# Variants of a minibinder against an AIG2-like protein

The target is an AIG2-like family protein from Planctomycetaceae.

Target sequence: MSGLRNYFAYGSNLHPERLESRIGACEIIGVARLESAVLCFHKVGLDCSGKCDIVFREKETLGVWGVVYQISSEQKNILDQHESLGAGYQILETSVVTRQQQVLPVYTYQAMLDFIDPSLKPFDWYHELVLQGALFHGFSPDYLAQLQGISRMPEHNPERAATHQRLLKTIRDSLKTDPAE

Starting minibinder, 73 residues: GLLEEIKGKPRMVQRVILANHLLHKLGLSEEEFLEKMPEELRQLMRSEGASEEEIEESIAEVRKIMKRRADGA

Predicted structure:
Amino acid sequence: MSGLRNYFAYGSNLHPERLESRIGACEIIGVARLESAVLCFHKVGLDCSGKCDIVFREKETLGVWGVVYQISSEQKNILDQHESLGAGYQILETSVVTRQQQVLPVYTYQAMLDFIDPSLKPFDWYHELVLQGALFHGFSPDYLAQLQGISRMPEHNPERAATHQRLLKTIRDSLKTDPAE
Amino acid sequence: GLLEEIKGKPRMVQRVILANHLLHKLGLSEEEFLEKMPEELRQLMRSEGASEEEIEESIAEVRKIMKRRADGA
């Protein structure tokens, strides 16, 4: 029987539509926060845009908000491939604090130092995946404001843009509430 | 050239930029790219003055990066 892992998502995998399109259905354990850390968009992607990373900083009060997903070993193997494990990201074993103040052991993906470029910006669709995931899970207004302040750049590849805009349309539509009338 | 433009970046960032440049230039399937990439990278890096040792290291690392590129082009 495959073991279950608690995966802490903090980037484009926040929204279940994005994550499950990659690895299949998985259980949401809950919202959590990695303390003494800041979210950065400085890990080089194969498209030469900035992808998410976490950087530990002792004086950081917001932390990095995320969601703990419970996934199987098979799902983790697939996700490792999507995250370029060993060639861009590395595994970080750590603990996060849930909304219920429970300390929960998790793993996550952290940029390898040699793949960091502070000059990078995320593409607008990547940033929006992160923002829409944060909105879906109800992250704090201060954290959402921090996300909204991140500089981004337009996608230059039209097919990649179209692919991600279709996913984002699905995600935005899932956040709609029916009007009261 | 390209090598001079990226020289100040971390070595693995440079290799990702080179891979992205060749992917854009060649427009090939992953299998076809891995087959043609070594000679294309040699031509590029030699034209900009890179050593043979740096070229071979770059070929090896680009191959490793491309085998792990499940998050697409």

All structures here, and all verdicts on whether a mutation strengthens, weakens or preserves binding, are computed rather than measured.

## Variant 1: R69Q

The starting design is our first baseline. Its Arg69 sits in the C-terminal loop, against target Leu46. With glutamine there, predicted binding is far inferior. The variant has no reliable placement on the target, so we cannot read new contacts. Glutamine is polar but shorter and uncharged, which suggests that reach or positive charge matters here.

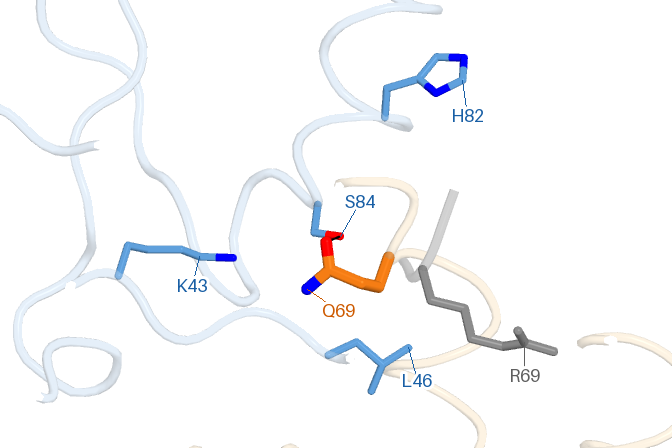
R69Q near target Lys43, Leu46, His82 and Ser84, with the old side chain gray, the new one orange and target residues blue. Dashes in these pictures mark polar contacts in a single prediction; the text counts only contacts that most of the models share.

## Variant 2: D71E

Binder Asp71, in the same loop, only grazes target Arg22 and His82. D71E is likely a large setback, and the modelled complex becomes uncertain. Glutamate keeps the charge and adds just a methylene, and such faint contacts do not explain the loss.

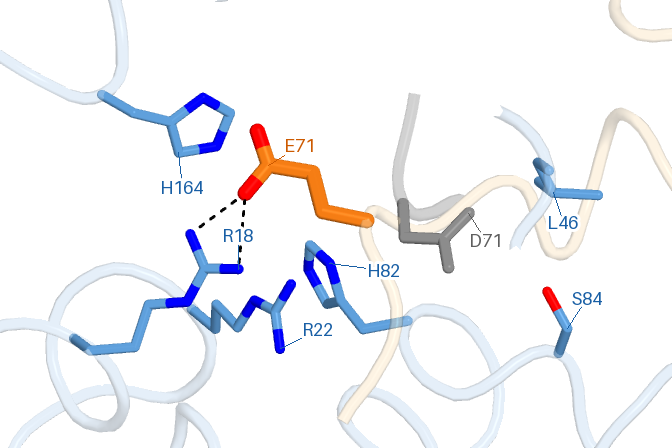
D71E with target Arg18, Arg22, Leu46, His82, Ser84 and His164.

## Variant 3: R11K

Arg11 lies in the binder's second helix and makes no persistent contact with the target. I'd call R11K a loser for predicted binding, by a wide margin. No convincing binding mode emerges. Since lysine keeps the charge, arginine's guanidinium group may matter, perhaps within the binder itself, but the interface offers no explanation.

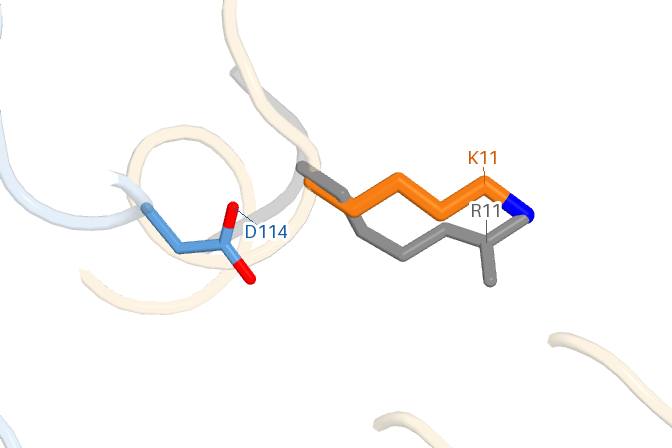
R11K shown with target Asp114.

## Variant 4: V16A

Binder Val16, on helix 2, nestles against target Val44, Leu46 and Phe115. The V16A variant is expected to bind far less avidly than the baseline. It cannot be placed with confidence. Alanine lacks valine's two branching methyl groups and probably leaves this hydrophobic patch underfilled.

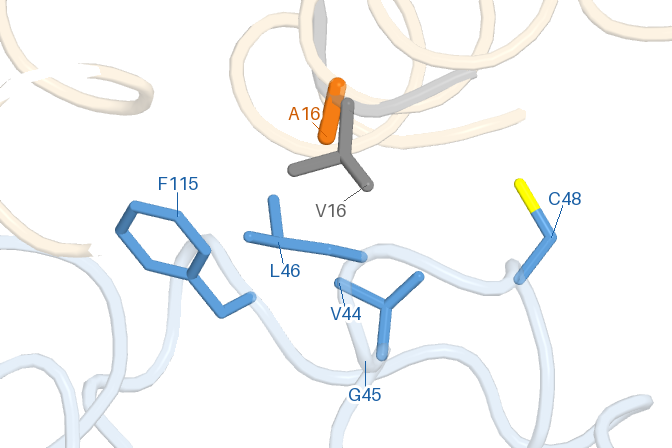
V16A laid onto the baseline pose, among target Val44, Gly45, Leu46, Cys48 and Phe115.

## Variant 5: R11G

This mutation removes the side chain of binder Arg11, which has no regular partner on the target. Set against the baseline, the variant is far inferior in computed binding, and its position is unresolved. Glycine may loosen the start of helix 2, although lysine's poor showing suggests that losing arginine is itself the problem.

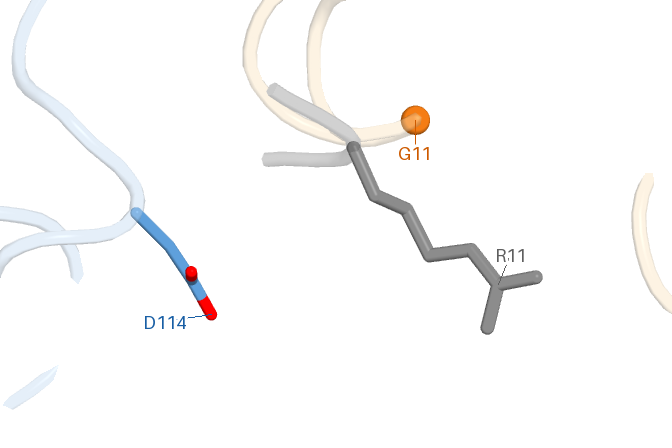
R11G shown with target Asp114.

## Variant 6: R68A/D71E/A73I

Binder Arg68, in helix 4, rests on target Ser84, hydrogen-bonds to it through its own backbone, and also bonds to the backbone of target Leu85. In the binder's tail, Asp71 brushes target Arg22 and His82, while Ala73 has no lasting contact.

R68A/D71E/A73I is likely a major setback, so the starting design remains the baseline. There is no trustworthy complex to inspect. D71E was unfavorable alone and may contribute, but the three effects cannot be separated.

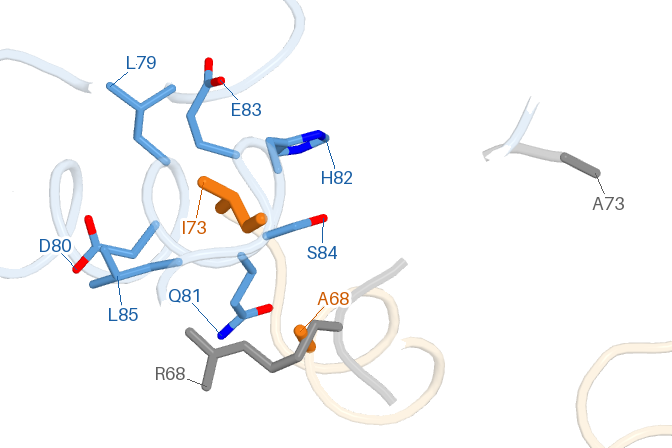
A73I and R68A laid onto the baseline pose, beside target residues Leu79 through Leu85.

## Variant 7: H24E/D71E/A73I

The same two tail mutations now come with a change at binder His24, on helix 2. Neither His24 nor Ala73 consistently reaches the target, and Asp71 only skims target Arg22 and His82. I'd call H24E/D71E/A73I a winner for predicted binding, and it becomes the baseline.

Glu24 hydrogen-bonds to target His156, a reasonable partner for a carboxylate. Glu71 lightly touches target Gln81, as Ile73 does target His82. The new hydrogen bond is a tempting explanation, but no variant isolates H24E, so the credit belongs to the set. Evidently a mutation that fares badly alone, as D71E did, can be part of a favorable combination.

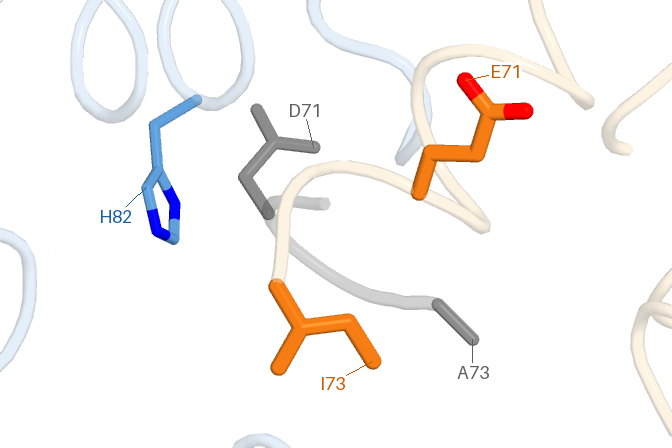
A73I and D71E near target His82, with the previous binder laid onto the new pose.

## Variant 8: R11G/M12L/G72N

In this baseline, binder Arg11 grazes target Asp114, and binder Gly72 grazes target His82. Binder Met12, on helix 2, lies against target Asp114 and Phe115 and makes a backbone hydrogen bond to Asp114.

R11G/M12L/G72N is likely a severe setback, and it yields no dependable pose. Branched leucine might fit less well than flexible methionine, and asparagine might restrict the tail, but R11G was already damaging in the starting design and could suffice.

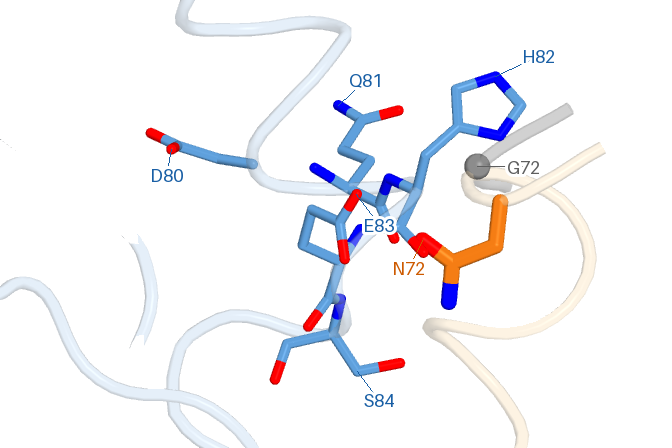
G72N laid onto the baseline pose, beside target residues Asp80 through Ser84.

## Variant 9: S29P

Ser29 sits in a binder loop and does not steadily engage the target. The S29P variant is predicted to bind much less avidly than the baseline. Its docking is uncertain, and the contacts give no reason. Proline restricts the backbone and removes both an amide hydrogen and serine's hydroxyl, so it may disturb the binder's fold.

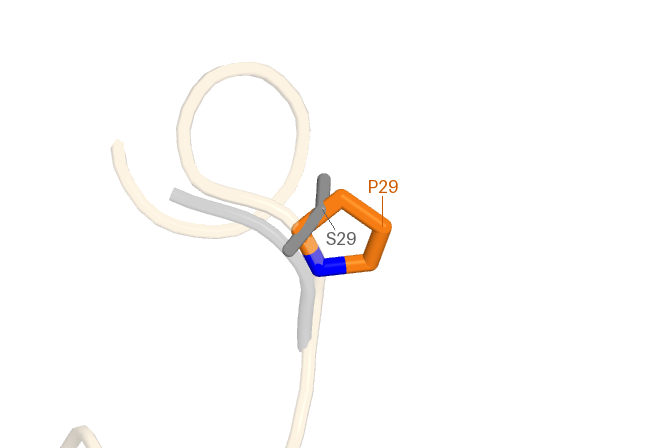
S29P laid onto the baseline pose, with no target residue close enough to draw.

## Variant 10: R11G

Here R11G comes alone on the current baseline, where binder Arg11 makes glancing contact with target Asp114. Its modelled binding is far inferior, again without a well-defined complex. The preference for arginine over glycine thus holds in both backgrounds, and the loss in variant 8 tells us little about M12L or G72N.

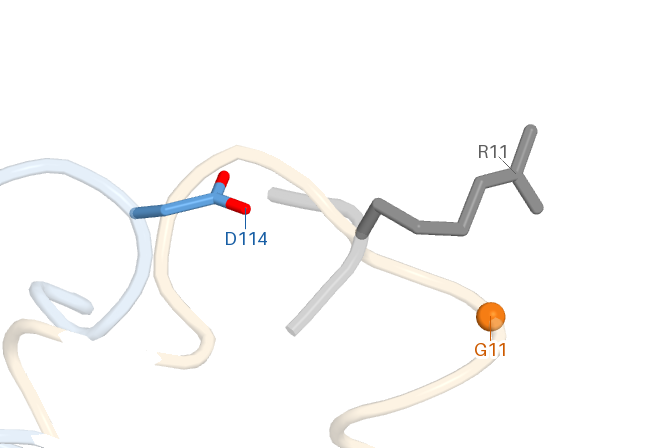
R11G laid onto the baseline pose, near target Asp114.

## Variant 11: M66V

Met66 belongs to binder helix 4 and has no sustained contact with the target. M66V is likely an improvement, and it is carried forward.

Val66 stays off the target too, but contacts shift elsewhere. Binder Leu23 now leans on target Leu46, while binder Lys9 loses its hydrogen bond to target Ser119 and binder Val13 loses its packing against target Val44. My inference is that the smaller side chain alters how the helices sit together, and hence how helix 2 meets the target.

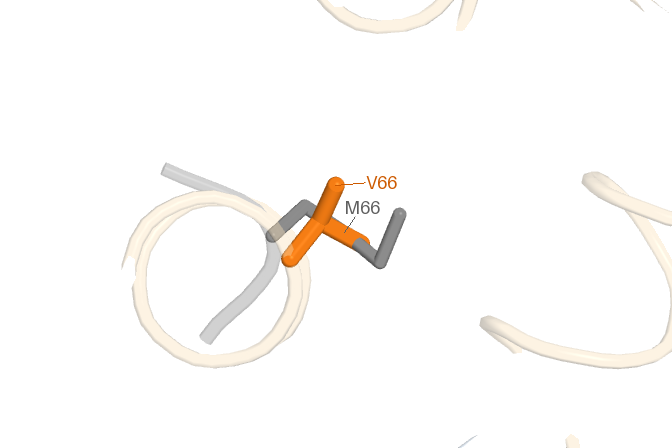
M66V, with no target residue near enough to be shown.

## Variant 12: V16L

Binder Val16 still sits against target Val44, Leu46 and Phe115, and leucine adds one carbon. I'd call V16L a heavy loser for predicted binding.

Leu16 touches the same residues, and binder Val13 and Arg68 gain packing against target Val44 and Ser84, respectively. However, binder Asn20 loses its hydrogen bond to the backbone of target Leu46. The extra bulk may nudge helix 2 out of position. With alanine also unfavorable, this site appears to select for valine's size and shape.

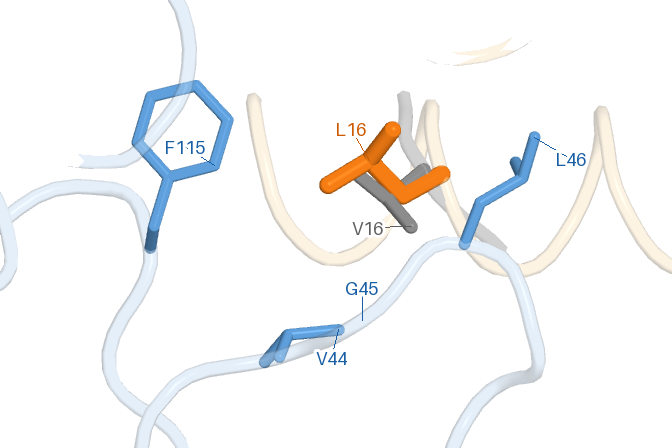
V16L among target Val44, Gly45, Leu46 and Phe115.

## Variant 13: R68A

Binder Arg68 currently hydrogen-bonds to the backbone of target Leu85. The R68A variant is expected to bind more avidly than the baseline, and it takes over that role.

Ala68 gives up the hydrogen bond and settles against target Ser84. A small, helix-favoring residue may fit this target loop without the cost of ordering a long arginine. The same mutation was part of unfavorable variant 6, which lacked Glu24 and Val66, so its benefit either depends on context or was outweighed there.

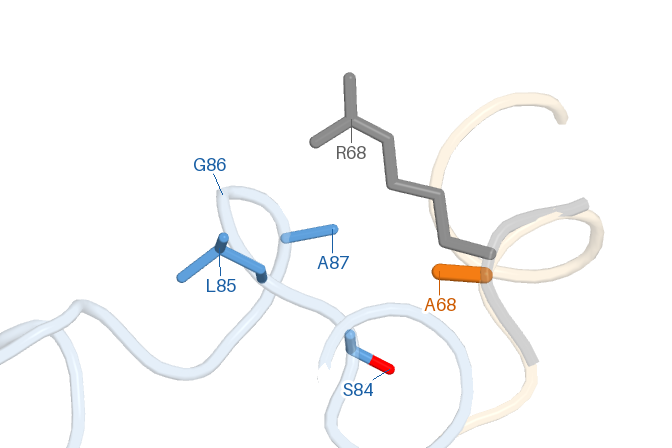
R68A beside target Ser84, Leu85, Gly86 and Ala87.

## Variant 14: N20I

Binder Asn20, on helix 2, hydrogen-bonds to the backbone of target Leu46 and lies against target Asp47 and Cys48. Compared with the baseline, N20I is far inferior in predicted binding, and no credible pose remains. Isoleucine's side chain cannot form that bond and would put hydrocarbon against a polar backbone. V16L lost the same bond, which supports the idea that it helps position the helix.

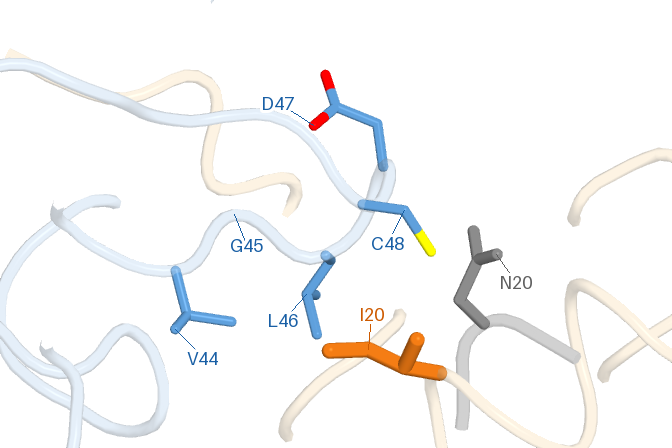
N20I beside target residues Val44 through Cys48.

## Variant 15: R69K

By now binder Arg69 makes only marginal contact with target Leu46, His82 and Ser84. R69K is likely a wash, and the baseline keeps arginine. Lys69 still brushes His82 and Ser84. Tolerating lysine but not glutamine fits a preference for a long, positive side chain, though the backgrounds differ and no salt bridge to the target accounts for it.

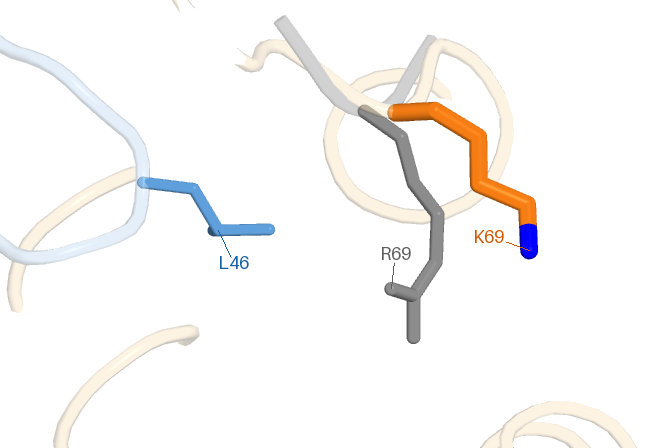
R69K shown with target Leu46.

## The best design and what the target wants

The best design is variant 13, which carries H24E/M66V/R68A/D71E/A73I. It is predicted to bind far better than the start, with a confidently modelled interface.

Final sequence: GLLEEIKGKPRMVQRVILANHLLEKLGLSEEEFLEKMPEELRQLMRSEGASEEEIEESIAEVRKIVKARAEGI

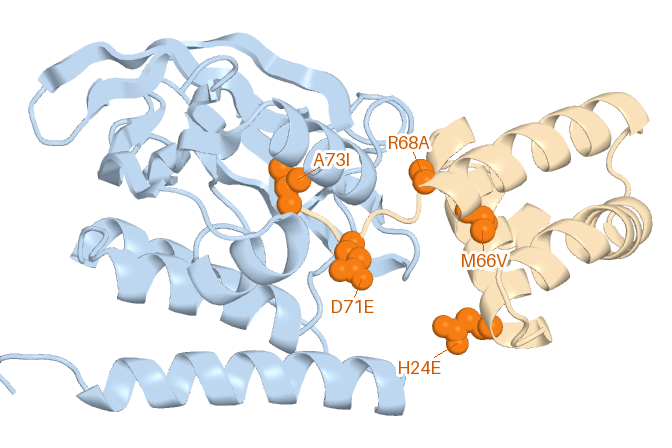
The whole final complex, target pale blue and binder pale orange, with the H24E/M66V/R68A/D71E/A73I side chains as orange spheres.

The predictions favor a binder that lays helix 2 across target residues Val44 to Cys48 and the loop from Asp114 to Asp117. Just before that helix, binder Lys9 forms a salt bridge with Asp117 and Pro10 rests on Asp114. Binder Met12, Val13 and Val16 cover target Phe115, with Val13 also bonding backbone to backbone with Asp114. Further along, binder Ile17 meets target Cys48, while Asn20 and Leu23 engage target Leu46. The best-supported preferences are a compact hydrophobic valine at 16 and a hydrogen-bonding asparagine at 20.

Helix 4 and the tail supply a second patch. Binder Lys64 lies against target Ala87, and Ala68 against target Ser84, which also bonds to the backbone of binder Ala70. Target Arg22 forms a salt bridge with binder Glu71 and a hydrogen bond with the Gly72 backbone. Binder Ile73 tucks among target Tyr10, Glu83, Tyr89 and Tyr109, its backbone bonding to target Ser12, Glu83 and Tyr126. The tail is much more engaged than when Glu71 and Ile73 entered, so these contacts probably depend on the rest of the design.

The predictions therefore favor a small residue at binder position 68, valine at 66, arginine or lysine at 69 and, as a set, glutamates at 24 and 71 with a hydrophobic isoleucine at 73. They disfavor shrinking or enlarging Val16, making Asn20 hydrophobic, and putting glutamine at 69. They also argue against replacing Arg11 or putting proline at 29, even though neither position has much contact with the target.